The target is a phospholipase D family protein from the Citrobacter freundii complex.

Target sequence: MAASPEIRMAAYSFTSPVIAKALINAHRRGVDVRIVVDKGQNNNRYAVSTMNTVVNAGIPLRTNDQFLLHHDKYLCVDRISVETGSYNYSSSAFNKNSENSLVLYNAPDVTALYLAHWESRWTGGVDYIPNY

Starting minibinder sequence: QYRPVSAKEIFDAGVDPELPYLILVAGLPLRARLRQAFRNDDGSIVFRFLRTDDDNGTRIEMTLSDDDLVLRAVR

Folding the sequences together gives this model.
């Protein structure tokens, strides 16, 4: 069967309203969006607001605390494309870090490896329930 | 056979589509050829590669700083 549109995101810090809006827009178009993030890094009010926003829109999100830091940062699209790198999915007017990134298109074999990793972090995660 | 080369050195040399590159992604070695190189406004370098060791036509885009290293074949 033809694959349904999907997005799988793993993140450390998730505080970007721009990224959250893009994910919600995709979800509203029928894209199957699921997110796993670090538990400890996302306790602040900006992260809580971001997580509440996407979960209230209907996007499943889990937090993972199986490691000191869930430091993985990547995005898999439609099981054939992946973006990965050092960037957090945060907004920061003060982010002057050295960063790098890698995007692969039409790479089902590489994307499958990232998706298997994503599944392990999702399975070990805990559903996030919005709190205010 | 493959040596580390800085992104700046690769960029300054210009695109040579016959030079093989090796890109390690999630432990998987991808053989590729460089197709485009340009700089973003912030000074970062973008390389676009075409993978040569599968039939999918995988396109690989790297965004790097000048000092970052890429594995390139020695000619």
């Amino acid at each position: 069967m033809a694959a349904s549109p999907e997005i799988r995101m793993a993140a450390y810090s998730f505080t970007s309203p721009v990224i959250a809006k893009a994910l919600i827009n995709a979800h509203r178009r029928g894209v199957d969006v699921r997110i796993v993030v670090d538990k400890g890094q996302n306790n602040n009010r900006y992260a809580v607001s971001t997580m509440n926003t996407v979960v209230n829109a209907g996007i499943p999100l889990r937090t993972n605390d199986q490691f000191l830091l869930h430091h993985d940062k990547y995005l898999c699209v439609d099981r054939i494309s992946v973006e990965t790198g050092s960037y957090n999915y945060s907004s920061s007017a003060f982010n002057k870090n050295s960063e790098n990134s890698l995007v692969l298109y039409n790479a089902p074999d590489v994307t499958a490896l990232y998706l298997a990793h994503w599944e392990s972090r999702w399975t070990g995660g805990v559903d996030y329930i919005p709190n205010y | 056979q493959y040596r580390p080369v800085s992104a700046k050195e690769i960029f300054d040399a210009g695109v040579d589509p016959e030079l093989p590159y090796l890109i390690l992604v999630a432990g998987l070695p991808l053989r590729a050829r460089l197709r485009q190189a340009f700089r973003n406004d912030d000074g970062s370098i973008v390389f676009r590669f075409l993978r040569t060791d599968d039939d999918n036509g995988t396109r690989i885009e790297m965004t790097l700083s000048d000092d970052d290293l890429v594995l390139r074949a020695v000619r």

Every structure and every change in binding described here is a computed prediction, not a measurement.

## Proline at 70

Up, down, or flat: predicted binding with proline in place of the binder's Val70? Flat. This strand position makes no steady contact with the target as either residue. Elsewhere, the binder's Ser65 gains hydrogen bonding to the backbone of the target's Glu99, with no evident benefit. Only improvements are carried forward, so the parent sequence, against which each design is compared, remains the starting one.

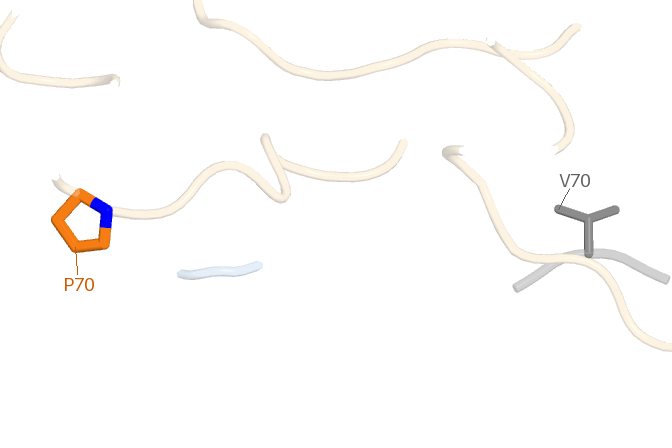
Proline (orange) in place of Val70 (gray), with the old binder laid onto the new pose; target residues, blue in close-ups, are too distant to appear here. Here and below, any dashes link polar atoms that lie close in one sampled model; the text counts only contacts that most of the models share.

## Aspartate at 61

Will the target be bound less tightly with aspartate in place of Glu61? No, about equally tightly, by prediction. Both residues form a backbone-to-backbone hydrogen bond with the target's Val103, pairing a binder strand with a target strand. That bond needs no side-chain atoms, which probably explains why a shorter acid serves as well. The binder's Ile60 also gains contact with the target's Leu102, but the mutation is not kept.

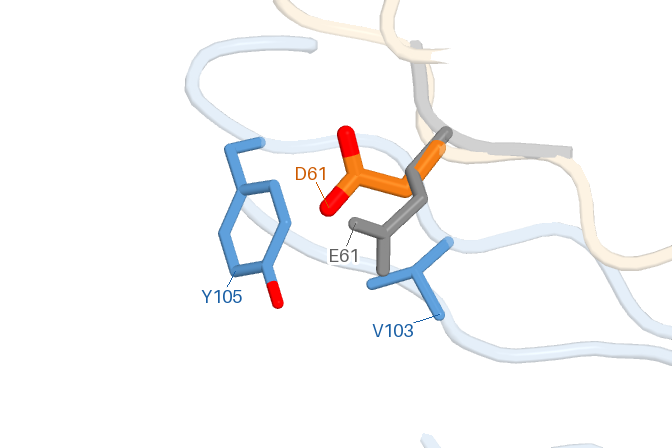
Aspartate in place of Glu61, with the target's Val103 and Tyr105.

## Leucine at 62

What does leucine in place of Met62 do to predicted affinity? It leaves it about where it was. On the same binder strand, methionine and leucine each rest against the target's Leu102. One hydrophobic side chain apparently stands in for the other, and the parent sequence stays.

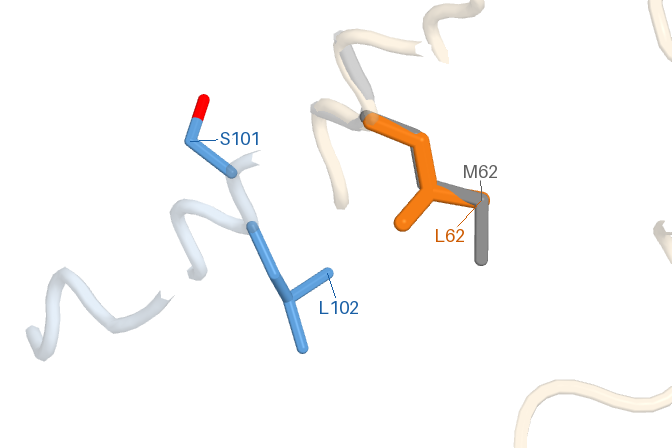
Leucine in place of Met62, with the target's Ser101 and Leu102.

## Leucine at 51

Can you tell whether leucine in place of Arg51 weakens or strengthens the binder's grip? It weakens the predicted grip greatly. Arg51 reaches from a binder strand to form a salt bridge with Asp109, on a target helix. With leucine, the binder cannot be placed reliably on the target. A likely reason is that an uncharged side chain leaves the aspartate without a partner. Arginine stays.

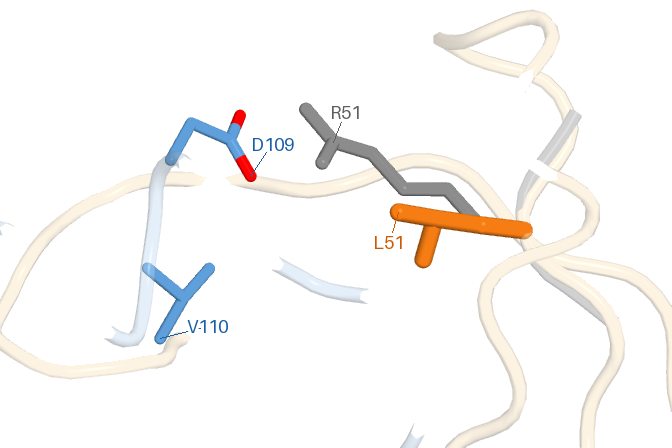
Leucine in place of Arg51, laid onto the earlier pose beside the target's Asp109 and Val110.

## Glycine at 1

Weaker or stronger: the binder with glycine in place of Gln1? Neither, according to the prediction. The first residue lies in a loop and has no lasting contact with the target before or after the mutation, so removing its side chain seems to cost the interface nothing. The parent sequence is unchanged.

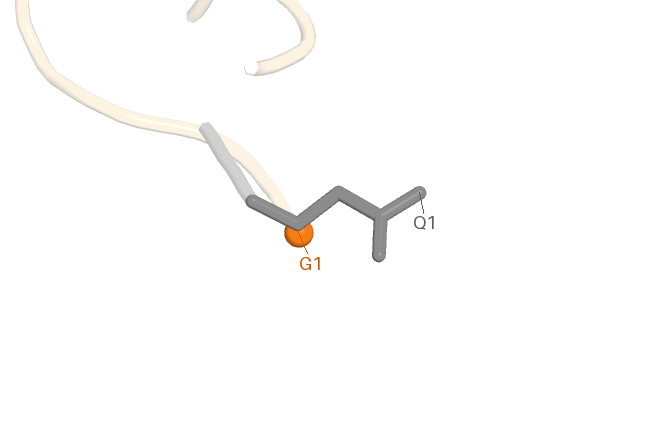
Glycine in place of Gln1, with no target residue near enough to draw.

## Glutamine at 59

Would glutamine in place of Arg59 strengthen the binder's hold? No, it weakens the predicted hold, and the mutation is dropped. Both residues lie against the target's Tyr105 and share a backbone hydrogen bond with it. The binder's Ser65 even gains hydrogen bonding to the backbone of the target's Glu99. These contacts do not explain the loss, though arginine's positive charge may suit the aromatic ring better than a neutral amide does.

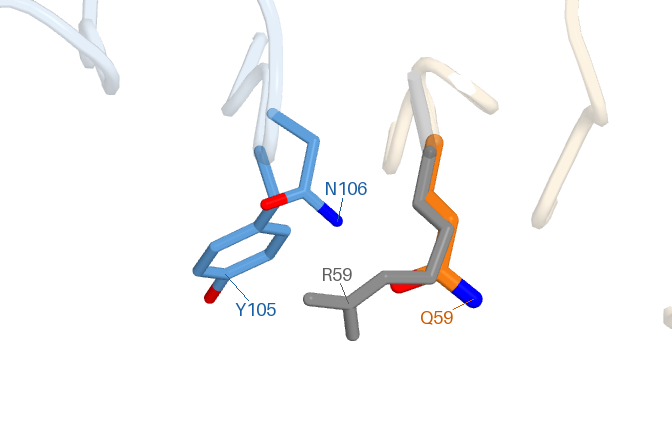
Glutamine in place of Arg59, with the target's Tyr105 and Asn106.

## Arginine at 30

Does binding go up, go down, or stay flat with arginine in place of Leu30? It is predicted to go far down. Leu30, on a binder strand, sits against Val110 of the target helix, while the arginine design has no trustworthy bound arrangement. Burying a charge against a hydrophobic side chain is costly, and the fit that leucine provides is probably lost too. Leucine stays.

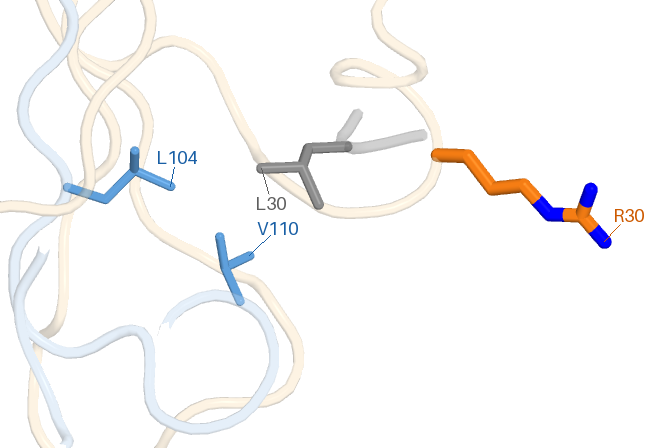
Arginine in place of Leu30, laid onto the earlier pose beside the target's Leu104 and Val110.

## Leucine at 58

Will the target be held less tightly with leucine in place of Thr58? Yes, far less tightly, the prediction says. From a binder loop, Thr58 nestles against the target's Leu104, Asn106 and Ala107 and hydrogen bonds to the backbone of Asn106. With leucine, no dependable complex emerges. Leucine is larger and has no hydroxyl, so it may both crowd the site and forfeit the bond. Threonine stays.

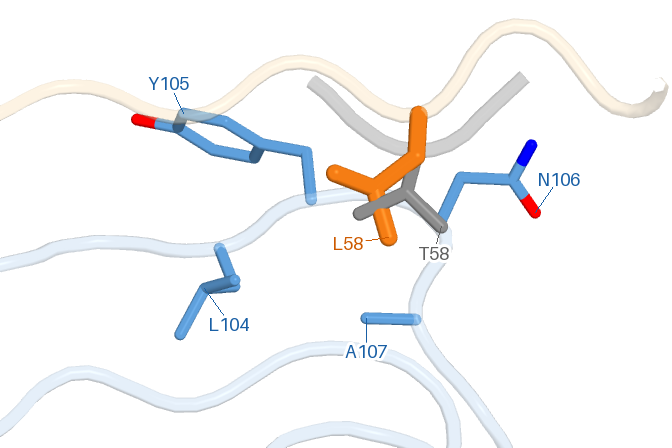
Leucine in place of Thr58, with the target's Leu104, Tyr105, Asn106 and Ala107.

## Proline at 28

What happens to affinity with proline in place of Leu28? Essentially nothing, as computed. Leu28, on a binder strand, leans on the target's Leu113, which proline only grazes.

Other contacts shift as well. The binder's Ile23 takes over from its Val25 against the target's Leu102, and its Ile60 leaves the target's Leu104. The backbones of the binder's Ala26 and Asn56 gain hydrogen bonds to the target's Tyr114 and Asn106, respectively. Gains and losses may roughly cancel, and the mutation is not kept.

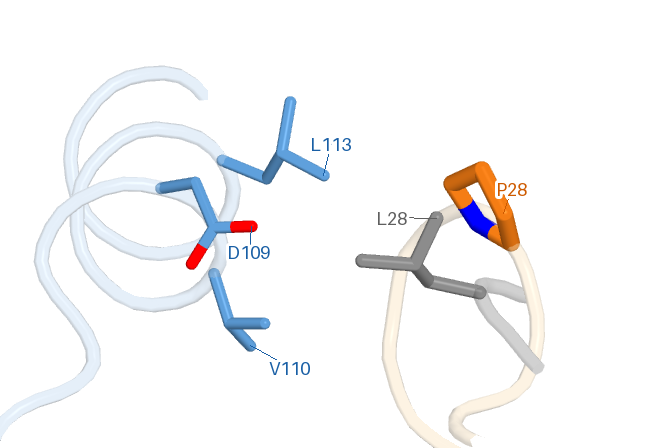
Proline in place of Leu28, with the target's Asp109, Val110 and Leu113.

## Isoleucine at 28

Would you say that isoleucine in place of Leu28 weakens or strengthens the grip? Neither, the modelled grip is essentially unchanged. Isoleucine keeps the contact with the target's Leu113 and adds its Val110, while the binder's Ile60 loses the target's Leu104. Taken together with proline, this suggests a tolerant position. The parent sequence stands.

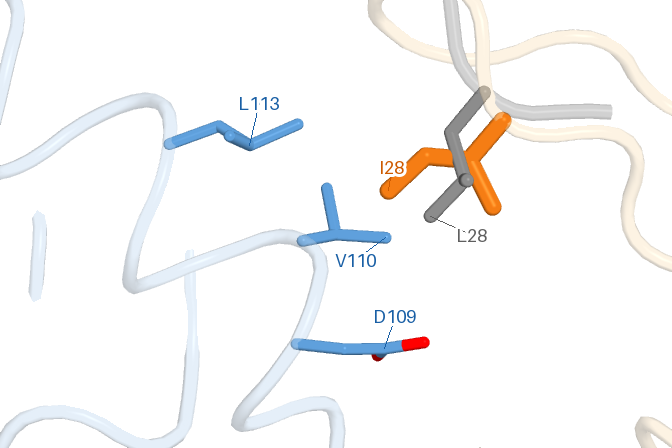
Isoleucine in place of Leu28, with the target's Asp109, Val110 and Leu113.

## Asparagine at 65

Is the binder weaker or stronger with asparagine in place of Ser65? It is expected to be neither. Serine, in a binder loop, only brushes the target's Ser98 and Glu99, whereas asparagine forms a hydrogen bond to Ser98. Such a bond often just replaces one to water, which could be why it earns nothing here. Serine stays.

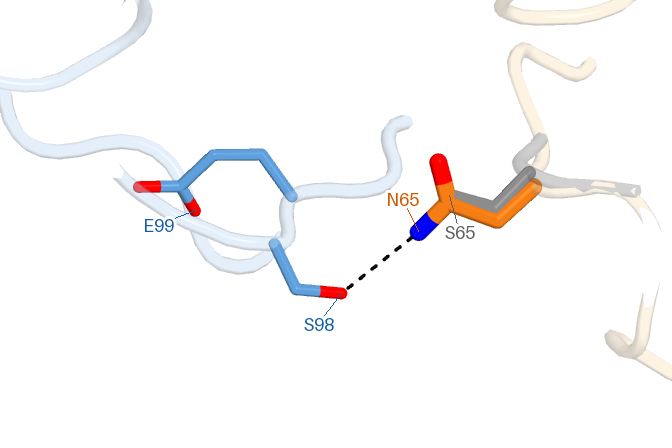
Asparagine in place of Ser65, with the target's Ser98 and Glu99.

## Valine at 60

Would valine in place of Ile60 strengthen how the binder grips the target? No, predicted binding stays roughly where it was. Ile60, on the pairing strand, contacts the target's Leu104, and valine contacts both that residue and the target's Leu102. Both side chains are branched, hydrophobic and well suited to strands, so they appear interchangeable here. Isoleucine is retained.

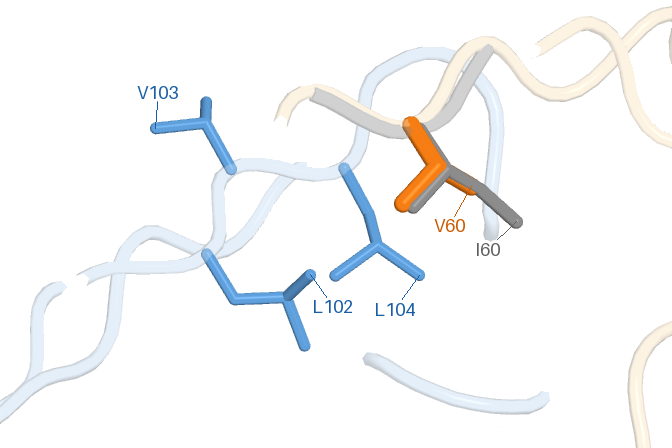
Valine in place of Ile60, with the target's Leu102, Val103 and Leu104.

## Tyrosine at 58

Up, down, or flat: computed binding with tyrosine in place of Thr58? Down, by a wide margin. Threonine's close fit against the target's Leu104, Asn106 and Ala107 gives way to a complex too uncertain to read. Tyrosine has a hydroxyl, but at the far end of a bulky ring it probably cannot reproduce the bond to the target's backbone. As with leucine, the site seems to need something smaller, and threonine stays.

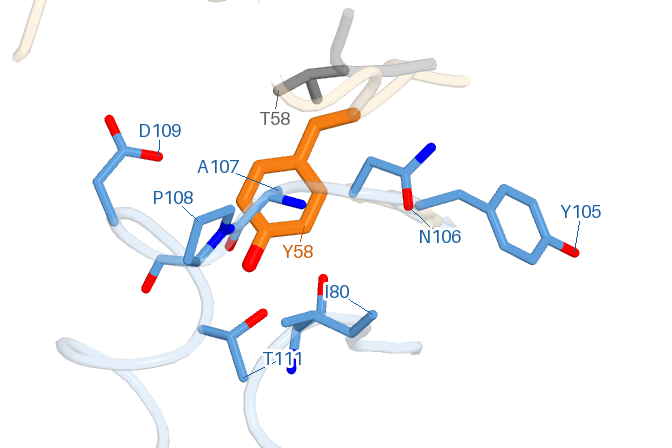
Tyrosine in place of Thr58, laid onto the earlier pose among target residues including Asn106, Ala107 and Pro108.

## Tyrosine at 56

Will the target be bound less tightly with tyrosine in place of Asn56? No, more tightly, by prediction. Asn56, in a binder loop, touches the target's Pro108. Tyrosine lies against both Pro108 and Asp109, and its backbone hydrogen bonds to the target's Asn106. Meanwhile, the binder's Asp54 no longer sits near the like charge of the target's Asp109, and the binder's Thr58 gives up its packing against Asn106.

A broad ring covering the start of the helix and reduced charge repulsion could both contribute. This design becomes the parent sequence.

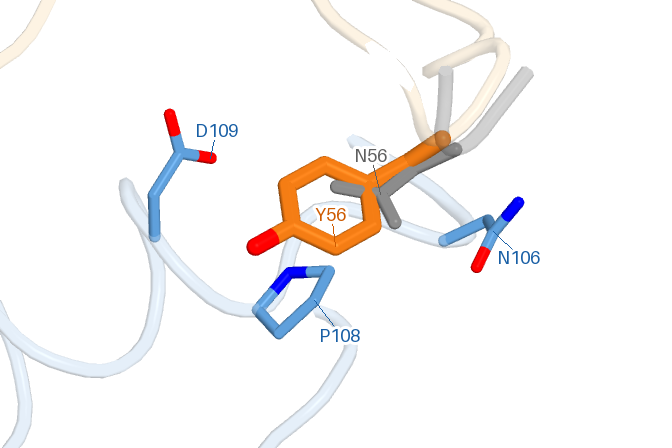
Tyrosine in place of Asn56, with the target's Asn106, Pro108 and Asp109.

## Alanine at 30

What does alanine in place of Leu30 do to the affinity of this new parent sequence? It sharply reduces the predicted affinity. Leucine's contact with the target's Val110 gives way to no reliable placement at all. Alanine adds neither charge nor bulk, so the loss it shares with arginine suggests that leucine's hydrophobic packing itself matters. The mutation is dropped.

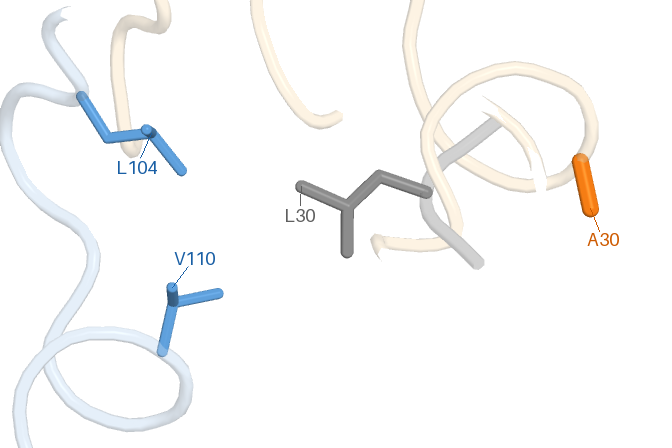
Alanine in place of Leu30, laid onto the earlier pose beside the target's Leu104 and Val110.

## Glutamine at 72

Does glutamine in place of Arg72 weaken or strengthen the binder's grip? It strengthens the predicted grip. Neither residue at this strand position touches the target consistently, so the contacts offer no explanation. Removing a positive charge might affect the binder's own fold or its overall electrostatics, but that is conjecture. Gln72 joins Tyr56 in the parent sequence.

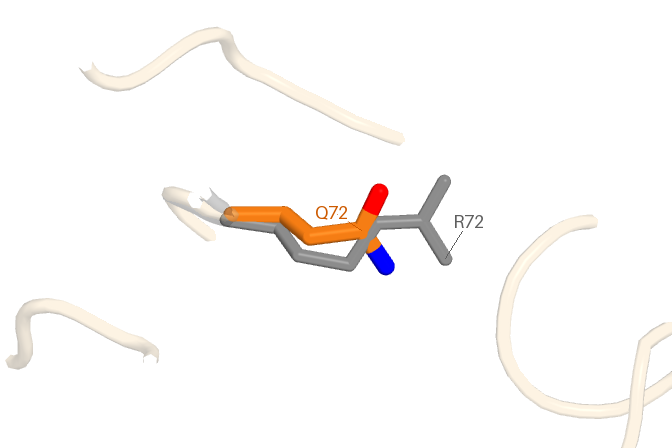
Glutamine in place of Arg72, with the old binder laid onto the new pose and no target residue near enough to draw.

## Serine at 51

Would serine in place of Arg51 strengthen the hold on the target? No, it is predicted to weaken it severely. Arginine's salt bridge with the target's Asp109 is no longer possible, and the binder finds no convincing position. Since a small polar residue fails here as the hydrophobic leucine does, arginine's charge and reach are probably what count. Arginine stays.

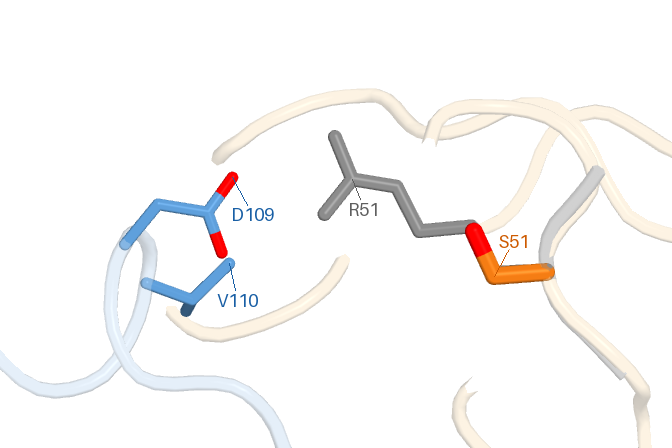
Serine in place of Arg51, laid onto the earlier pose beside the target's Asp109 and Val110.

## What the predictions favor

The best design overall carries tyrosine in place of Asn56 and glutamine in place of Arg72. It is predicted to bind far better than the starting sequence, with a confidently modelled interface.

Final sequence: QYRPVSAKEIFDAGVDPELPYLILVAGLPLRARLRQAFRNDDGSIVFRFLRTDDDYGTRIEMTLSDDDLVLQAVR

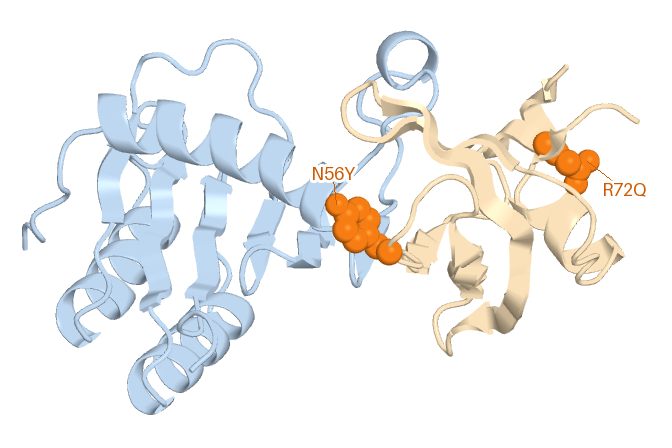
The whole final complex, with the target pale blue, the binder pale orange, and the side chains of Tyr56 and Gln72 as orange spheres.

So what does this target want from a binder? The predictions favor a strand that pairs with its own, joining the backbones of the binder's Arg59, Glu61 and Thr63 to the target's Tyr105, Val103 and Ser101. Hydrophobic side chains lie alongside, with the binder's Val25, Ala26 and Ile60 together covering the target's Leu102, Leu104 and Tyr114. In the final complex, the binder's Leu24 and Leu69 also meet the target's Asn88 and Phe94.

The sharpest preferences gather around the target helix that begins at Pro108 and the residues just before it. There the predictions favor a binder with a leucine-sized hydrophobic residue at 30 for Val110, a long positive side chain at 51 for Asp109, and a small hydrogen-bonding threonine at 58 for the backbone of Asn106. They also prefer tyrosine to asparagine at 56, against Pro108, and arginine to glutamine at 59, against Tyr105. Glutamine at 72 helps without steady contact.

Binder positions 28, 60, 61, 62 and 65 tolerate the mutations tried but gain nothing, even where a new contact appears. Above all, the predictions argue against removing the charge at 51, shrinking or charging the side chain at 30, and putting a bulky residue at 58.